Reading an antibody interface with the UvrC GIY-YIG domain

The starting design is an antibody Fv set against the GIY-YIG domain of UvrABC system protein C from Pseudomonas paraeruginosa, where it spans a loop, neighbouring strands and a helix. All structures and binding outcomes here come from computation, and none has been measured.

Target sequence: NRPGVYRMFDADAKLLYVGKAKSLKKRLASYFRKSGLAPKTAALVVRIAQVETTITANETEALLLEQTLIKEWRPPYNI

Starting design: VH: QITLKESGPTLVKPTQTLTLTCTFSGFSLSTDILRISWIRQPPGKALEWLALIFGQDNKKNNPSLKSRLTVTKDTSKNQVVLTMTNMDPVDTATYYCAREGLRTSFDYWGQGTLVTVSS VL: DIQMTQSPSSLSTSVGDRVTITCRASQGIRKELAWYQQKPGKAPKLLIYEASSLESGVASRFSGSGSGTDFTFTISSLQPEDVATYFCQQYYKAELTFGQGTKLEIK

The predicted pose of the binder on its target:
Amino acid sequence: NRPGVYRMFDADAKLLYVGKAKSLKKRLASYFRKSGLAPKTAALVVRIAQVETTITANETEALLLEQTLIKEWRPPYNI
Amino acid sequence: QITLKESGPTLVKPTQTLTLTCTFSGFSLSTDILRISWIRQPPGKALEWLALIFGQDNKKNNPSLKSRLTVTKDTSKNQVVLTMTNMDPVDTATYYCAREGLRTSFDYWGQGTLVTVSS
Amino acid sequence: DIQMTQSPSSLSTSVGDRVTITCRASQGIRKELAWYQQKPGKAPKLLIYEASSLESGVASRFSGSGSGTDFTFTISSLQPEDVATYFCQQYYKAELTFGQGTKLEIK
Repeated sequence: NRPGVYRMFDADAKLLYVGKAKSLKKRLASYFRKSGLAPKTAALVVRIAQVETTITANETEALLLEQTLIKEWRPPYNI
Repeated sequence: QITLKESGPTLVKPTQTLTLTCTFSGFSLSTDILRISWIRQPPGKALEWLALIFGQDNKKNNPSLKSRLTVTKDTSKNQVVLTMTNMDPVDTATYYCAREGLRTSFDYWGQGTLVTVSS
Repeated sequence: DIQMTQSPSSLSTSVGDRVTITCRASQGIRKELAWYQQKPGKAPKLLIYEASSLESGVASRFSGSGSGTDFTFTISSLQPEDVATYFCQQYYKAELTFGQGTKLEIK
């Protein structure tokens, strides 16, 4: 229930997506519901093999870390 | 400047356990999500991927060797360590550590260390 | 695993000649293929990634093409410093595999 950044990897250890959340637990739980996902998100979920989280001190640090990771790695499911 | 350097013994007897260390400079394992691999090359032969470690503590081993291989990292020392059990003369090779970029394959390699396995 | 088959295994040609090396994957790997140059006693050097993208600092005479299972590496005009062994490598799957290599010599 803490703010932070999460990273999603496929079965071949490839980084798929980077996101941030106010509550990491609530945000990650929303990805694994059985229905109601947008098509792109559903496509992401079927590929996820590992999720890693980084807890940050606050939402501002989560945003900055997320932006840094997206710019550096350009994960395929991030715009 | 990013560098990787392999260190460890250059001579190992059959059945012994090999431990090799890869030391990084120019980037931090604690903040880097890149894949770090161990790769070997027997003299005059093709490269063979051994194992990788990525993220905080996710690992994959070459299936043909998986029971013999352990890969760990020590973020405080900026090191990745390969342990390979039950060495045999066929395991004689130059051992490399390498960093894989997300969009590239191995863009940074260590210089390699030749490990000879003999009585 | 995905087997990578290179052709030819060795090649001897003249400075200025066009060099072509092929690599075939045992299954489709999209464009997740890299080419490396390796000189004796040295680690491999990345030349091409994503089948056709030139790595930073690599001479423009090197190029690659292909997708799926069939890939080609080309040196447009061979230079003396290009004497080396060249390897393809797939990174489509986590179990990374390399071609056997092509030894390139001058004359």

Numbering is sequential along each chain. The light chain holds target loop residues Asp12 and Lys14. Heavy-chain CDR-H2 meets the strand carrying target Glu52, while CDR-H1 and CDR-H3 cover target Leu15 and Trp73. Each candidate is compared with the baseline, the best design so far.

The first candidate carries heavy-chain Gln56Tyr. The glutamine lies against target Glu52, hydrogen-bonds to it through its own backbone, and also bonds to the backbone of target Thr53. Predicted binding is reduced. No reliable pose emerges, but a rigid ring may be unable to reproduce glutamine's bonding along the strand.

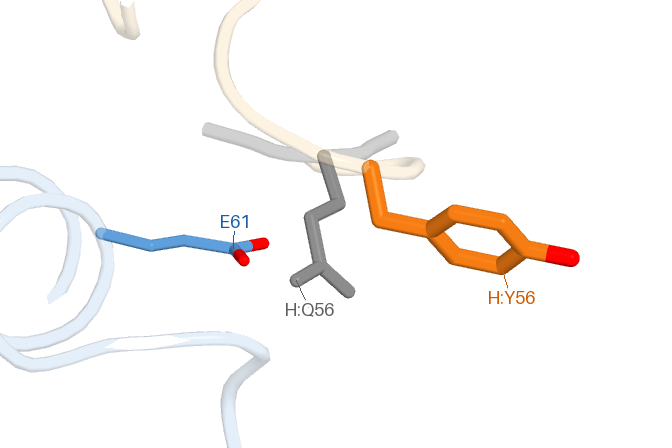
Heavy-chain Gln56Tyr is overlaid near target Glu61, with the old side chain gray, the new one orange and the target's residues blue. Throughout, dashed lines are the polar contacts of just the one model drawn; the text follows the consensus of the predictions, so the two can differ.

The next candidate pairs light-chain Glu32Tyr and Ala94His. The glutamate forms a salt bridge with target Lys14, and the alanine touches target Asp12 and bonds to it through its backbone. The predicted effect is negative, and the binder's placement is uncertain. Losing the salt bridge is a plausible cause, though this pair cannot separate the two mutations.

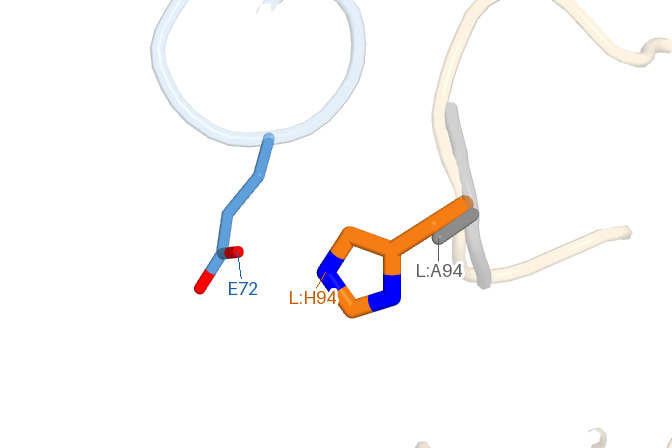
Light-chain Ala94His is overlaid near target Glu72.

Heavy-chain Arg35Asp comes with light-chain Ala94Asp, replacing residues that rest on target Ala13 and Asp12, respectively. Predicted binding is reduced, with no dependable pose. Added negative charge near target Asp12 could be repulsive, but either mutation might be responsible.

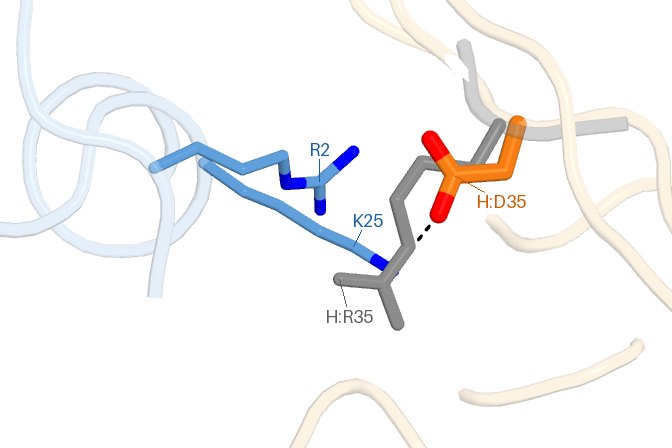
Heavy-chain Arg35Asp is overlaid near target Arg2 and Lys25.

Heavy-chain Leu34Met is combined with light-chain Tyr92Arg. The leucine has no lasting target contact, while the tyrosine's backbone bonds to target Lys14. Predicted binding is essentially unchanged, so the baseline stays. The methionine also makes no lasting contact, and the arginine only grazes target Asp12 and Lys14. Heavy-chain contacts gained with target Glu52, Thr54 and Trp73 may offset the lost bond and lost packing on target Gln50.

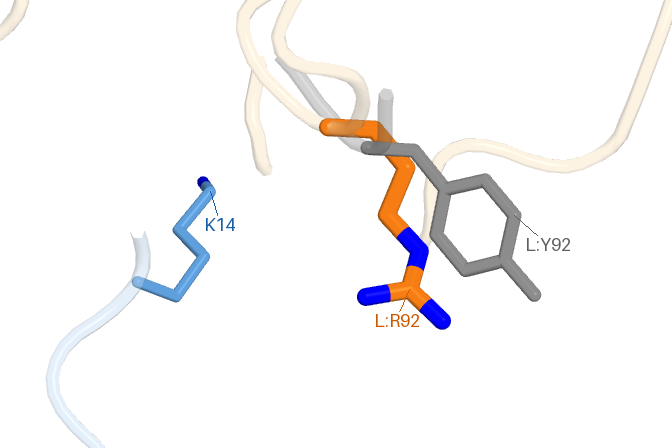
Light-chain Tyr92Arg is shown with target Lys14.

Another candidate joins heavy-chain Gly55Asn to light-chain Tyr91Gln. The glycine brushes target Glu52, and the tyrosine's backbone bonds to target Lys14. The predicted effect is negative. Without a trustworthy pose, contacts cannot explain this, although either change could disturb a loop's shape.

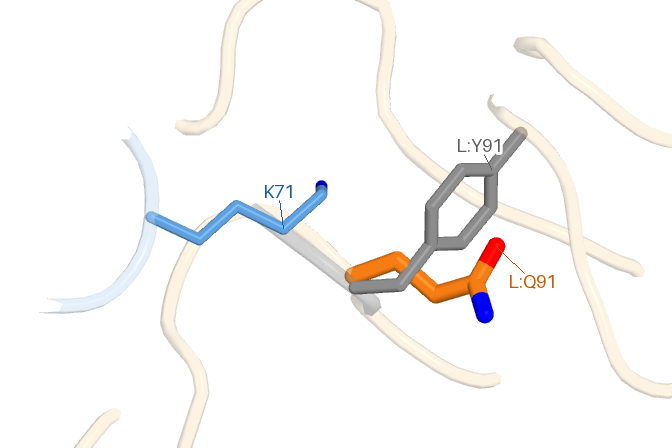
Light-chain Tyr91Gln is overlaid near target Lys71.

Heavy-chain Arg35Tyr, on its own, replaces the arginine lying against target Ala13. Predicted binding is reduced, and the complex has no well-defined arrangement. The position may need arginine's flexible reach or its positive charge, neither of which tyrosine supplies.

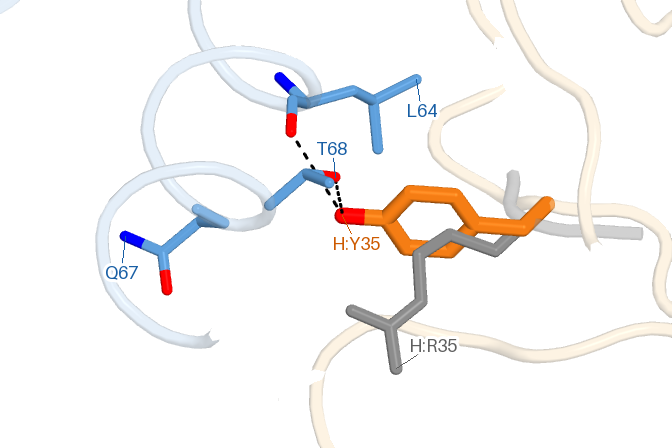
Heavy-chain Arg35Tyr is overlaid near target Leu64, Gln67 and Thr68.

Heavy-chain Phe54Tyr and Thr104Tyr come together next. The phenylalanine sits against target Phe9 and Ala13, while the threonine has no consistent partner. Predicted binding is greatly improved, and both mutations enter the baseline. Heavy-chain Tyr54 keeps the old packing. Heavy-chain Tyr104 lies against target Lys14 and Trp73 and hydrogen-bonds to the backbone of target Leu15, while heavy-chain Arg35 also reaches that tryptophan. A ring with a polar tip linking the target's loop and helix is a plausible explanation, but the credit belongs to the pair.

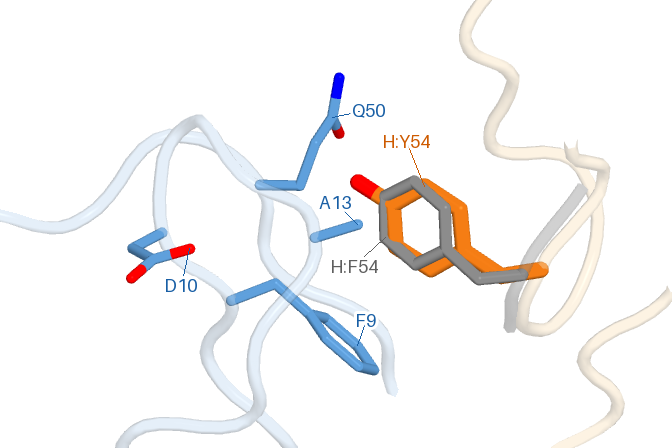
Heavy-chain Phe54Tyr is shown with target Phe9, Asp10, Ala13 and Gln50.

Heavy-chain Ile33Leu alters a residue now touching target Arg7, Phe9, Leu15 and Trp73. The mutation leaves predicted binding about unchanged and is not kept. Leucine retains only the contact with target Arg7. New contacts elsewhere may compensate, including hydrogen bonds from the heavy-chain Asp32 backbone to target Arg7 and from heavy-chain Arg103 to the target Trp73 backbone.

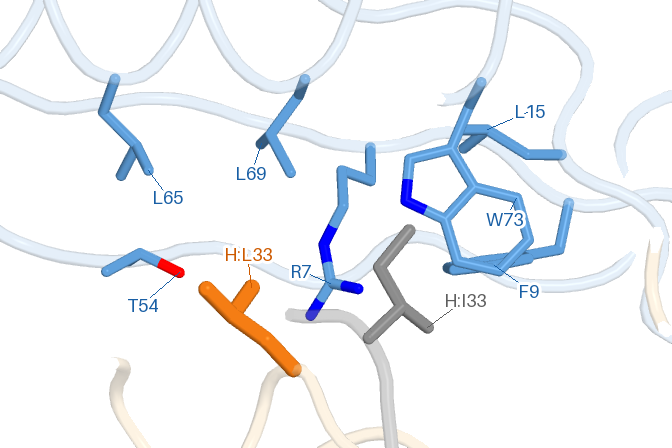
Heavy-chain Ile33Leu is shown among target residues including Arg7, Phe9, Leu15 and Trp73.

Heavy-chain Tyr104Gly changes the residue contacting target Lys14, Leu15 and Trp73. The predicted effect is negative. Glycine makes no stable contact and the binder shifts, with heavy-chain Leu29 meeting target Thr68 and Leu69 as contacts with target Ala13, Gln50 and Thr53 are lost. This suggests that the tyrosine anchors the pose, though glycine may also loosen the loop.

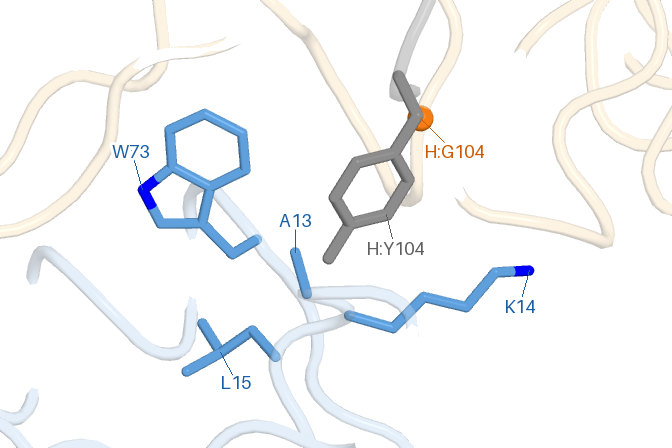
Heavy-chain Tyr104Gly is shown with target Ala13, Lys14, Leu15 and Trp73.

Heavy-chain Arg35Trp is paired with light-chain Tyr92Gln. The arginine now touches target Ala13 and Trp73 and bonds to that alanine's backbone, and the tyrosine's backbone bonds to target Lys14. Predicted binding is sharply reduced, leaving no credible pose. The effects cannot be separated, but every candidate replacing this arginine has lost ground, consistent with a need for its long hydrogen-bond donor.

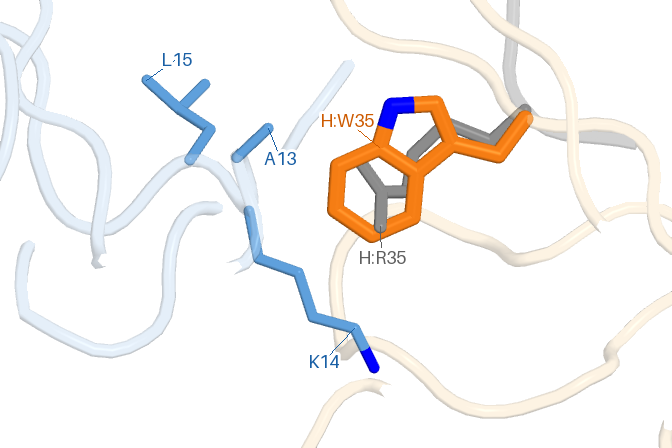
Heavy-chain Arg35Trp is overlaid near target Ala13, Lys14 and Leu15.

Heavy-chain Leu102Pro changes a CDR-H3 residue resting on target helix residues Glu72 and Trp73. Predicted binding is improved, and the proline is carried forward. It touches the same residues, so contacts alone do not explain the gain. Proline restricts the backbone and may hold the loop in a suitable shape.

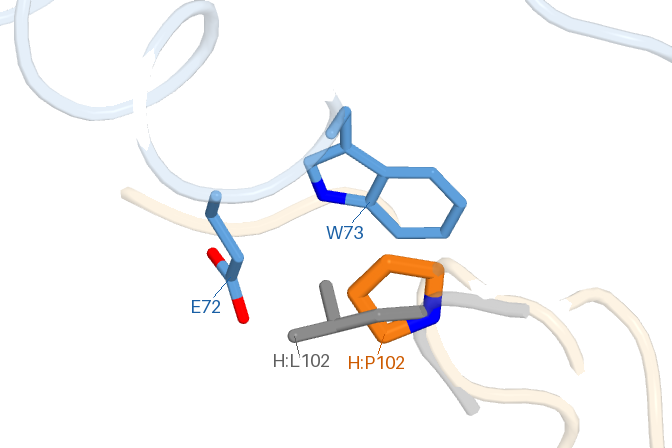
Heavy-chain Leu102Pro is shown with target Glu72 and Trp73.

The following candidate has heavy-chain Asp32Lys and Pro102Leu. The aspartate hydrogen-bonds to target Trp73 near the like charge of target Glu72, and the proline touches both. The predicted effect is negative. Lysine lies against target Thr54 and Leu65, leucine keeps the proline's partners, and heavy-chain Gln56 loses strand contacts. Undoing the proline probably contributes, leaving the lysine's own effect unclear.

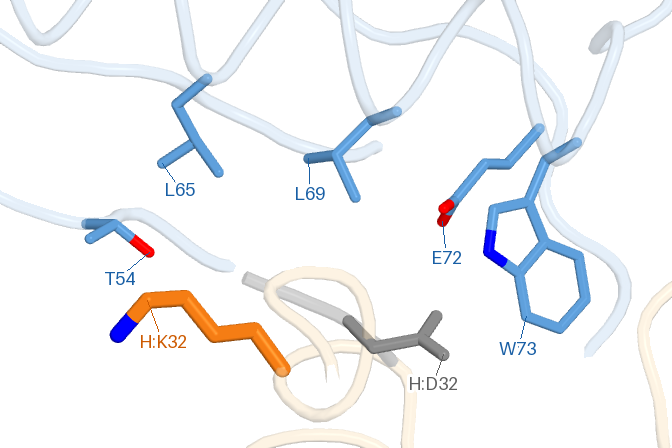
Heavy-chain Asp32Lys is shown with target Thr54, Leu65, Leu69, Glu72 and Trp73.

Light-chain Ala94His now appears alone, at the alanine that touches target Asp12 and bonds to it through its backbone. Predicted binding is slightly improved, making this the baseline. Histidine preserves both contacts and adds a side-chain hydrogen bond to that aspartate, a likely source of the gain. This casts suspicion on light-chain Glu32Tyr in the earlier pairing, although the backgrounds differ.

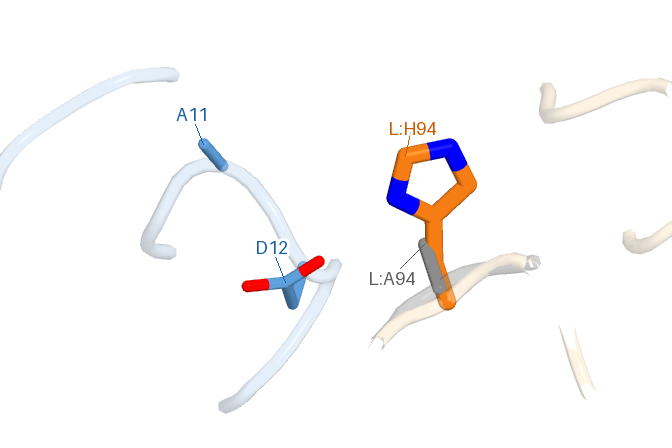
Light-chain Ala94His is shown with target Ala11 and Asp12.

Heavy-chain Ile33Tyr replaces a side chain contacting target Arg7, Phe9, Leu15, Leu69 and Trp73. Predicted binding is effectively unchanged, and isoleucine stays. Tyrosine meets target Arg7, Leu65 and Leu69 and hydrogen-bonds to target Thr54. As with leucine, one set of contacts seems to substitute for another.

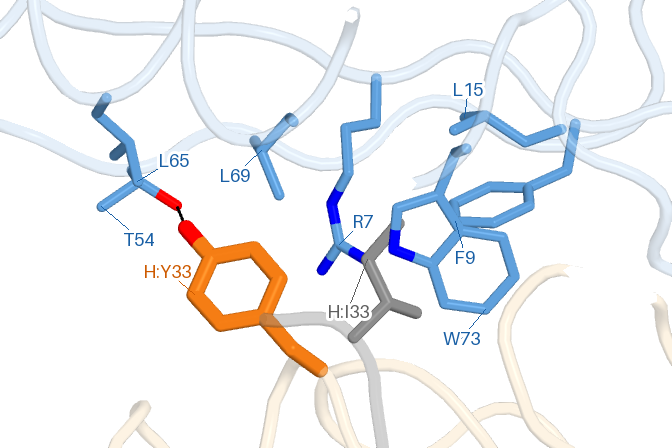
Heavy-chain Ile33Tyr is shown among target residues including Arg7, Thr54, Leu65 and Leu69.

The best design overall carries heavy-chain Phe54Tyr, Leu102Pro and Thr104Tyr with light-chain Ala94His. Its predicted binding is greatly improved over the start, and its interface is modelled with confidence.

Final design: VH: QITLKESGPTLVKPTQTLTLTCTFSGFSLSTDILRISWIRQPPGKALEWLALIYGQDNKKNNPSLKSRLTVTKDTSKNQVVLTMTNMDPVDTATYYCAREGPRYSFDYWGQGTLVTVSS VL: DIQMTQSPSSLSTSVGDRVTITCRASQGIRKELAWYQQKPGKAPKLLIYEASSLESGVASRFSGSGSGTDFTFTISSLQPEDVATYFCQQYYKHELTFGQGTKLEIK

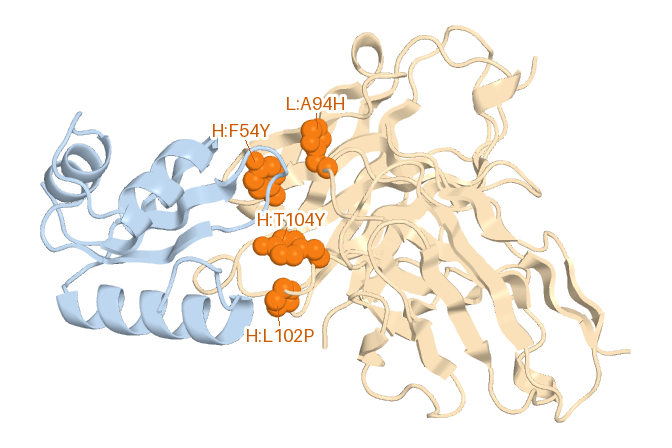
The whole complex shows the target in pale blue and the binder in pale orange, with side chains that differ from the start as orange spheres.

Against this target, the predictions favor a binder that engages loop, strands and helix together. In the heavy chain, that means tyrosine at 104 spanning target Lys14, Leu15 and Trp73, proline at 102 against the helix, and an aromatic ring at 54 on target Phe9. They also favor heavy-chain Arg35 beside target Ala13 and heavy-chain Gln56 bonding along the strand. Heavy-chain position 33 is more permissive, accepting isoleucine, leucine or tyrosine.

In the light chain, the predictions favor an acid at 32 opposite target Lys14, histidine at 94 and lysine at 93 beside target Asp12, and backbone bonds from 91 and 92 to target Lys14. Of these, only the histidine is tested alone. The clearest changes to avoid are tyrosine at heavy-chain 35 or 56 and glycine at heavy-chain 104, with weaker evidence against added negative charge near target Asp12.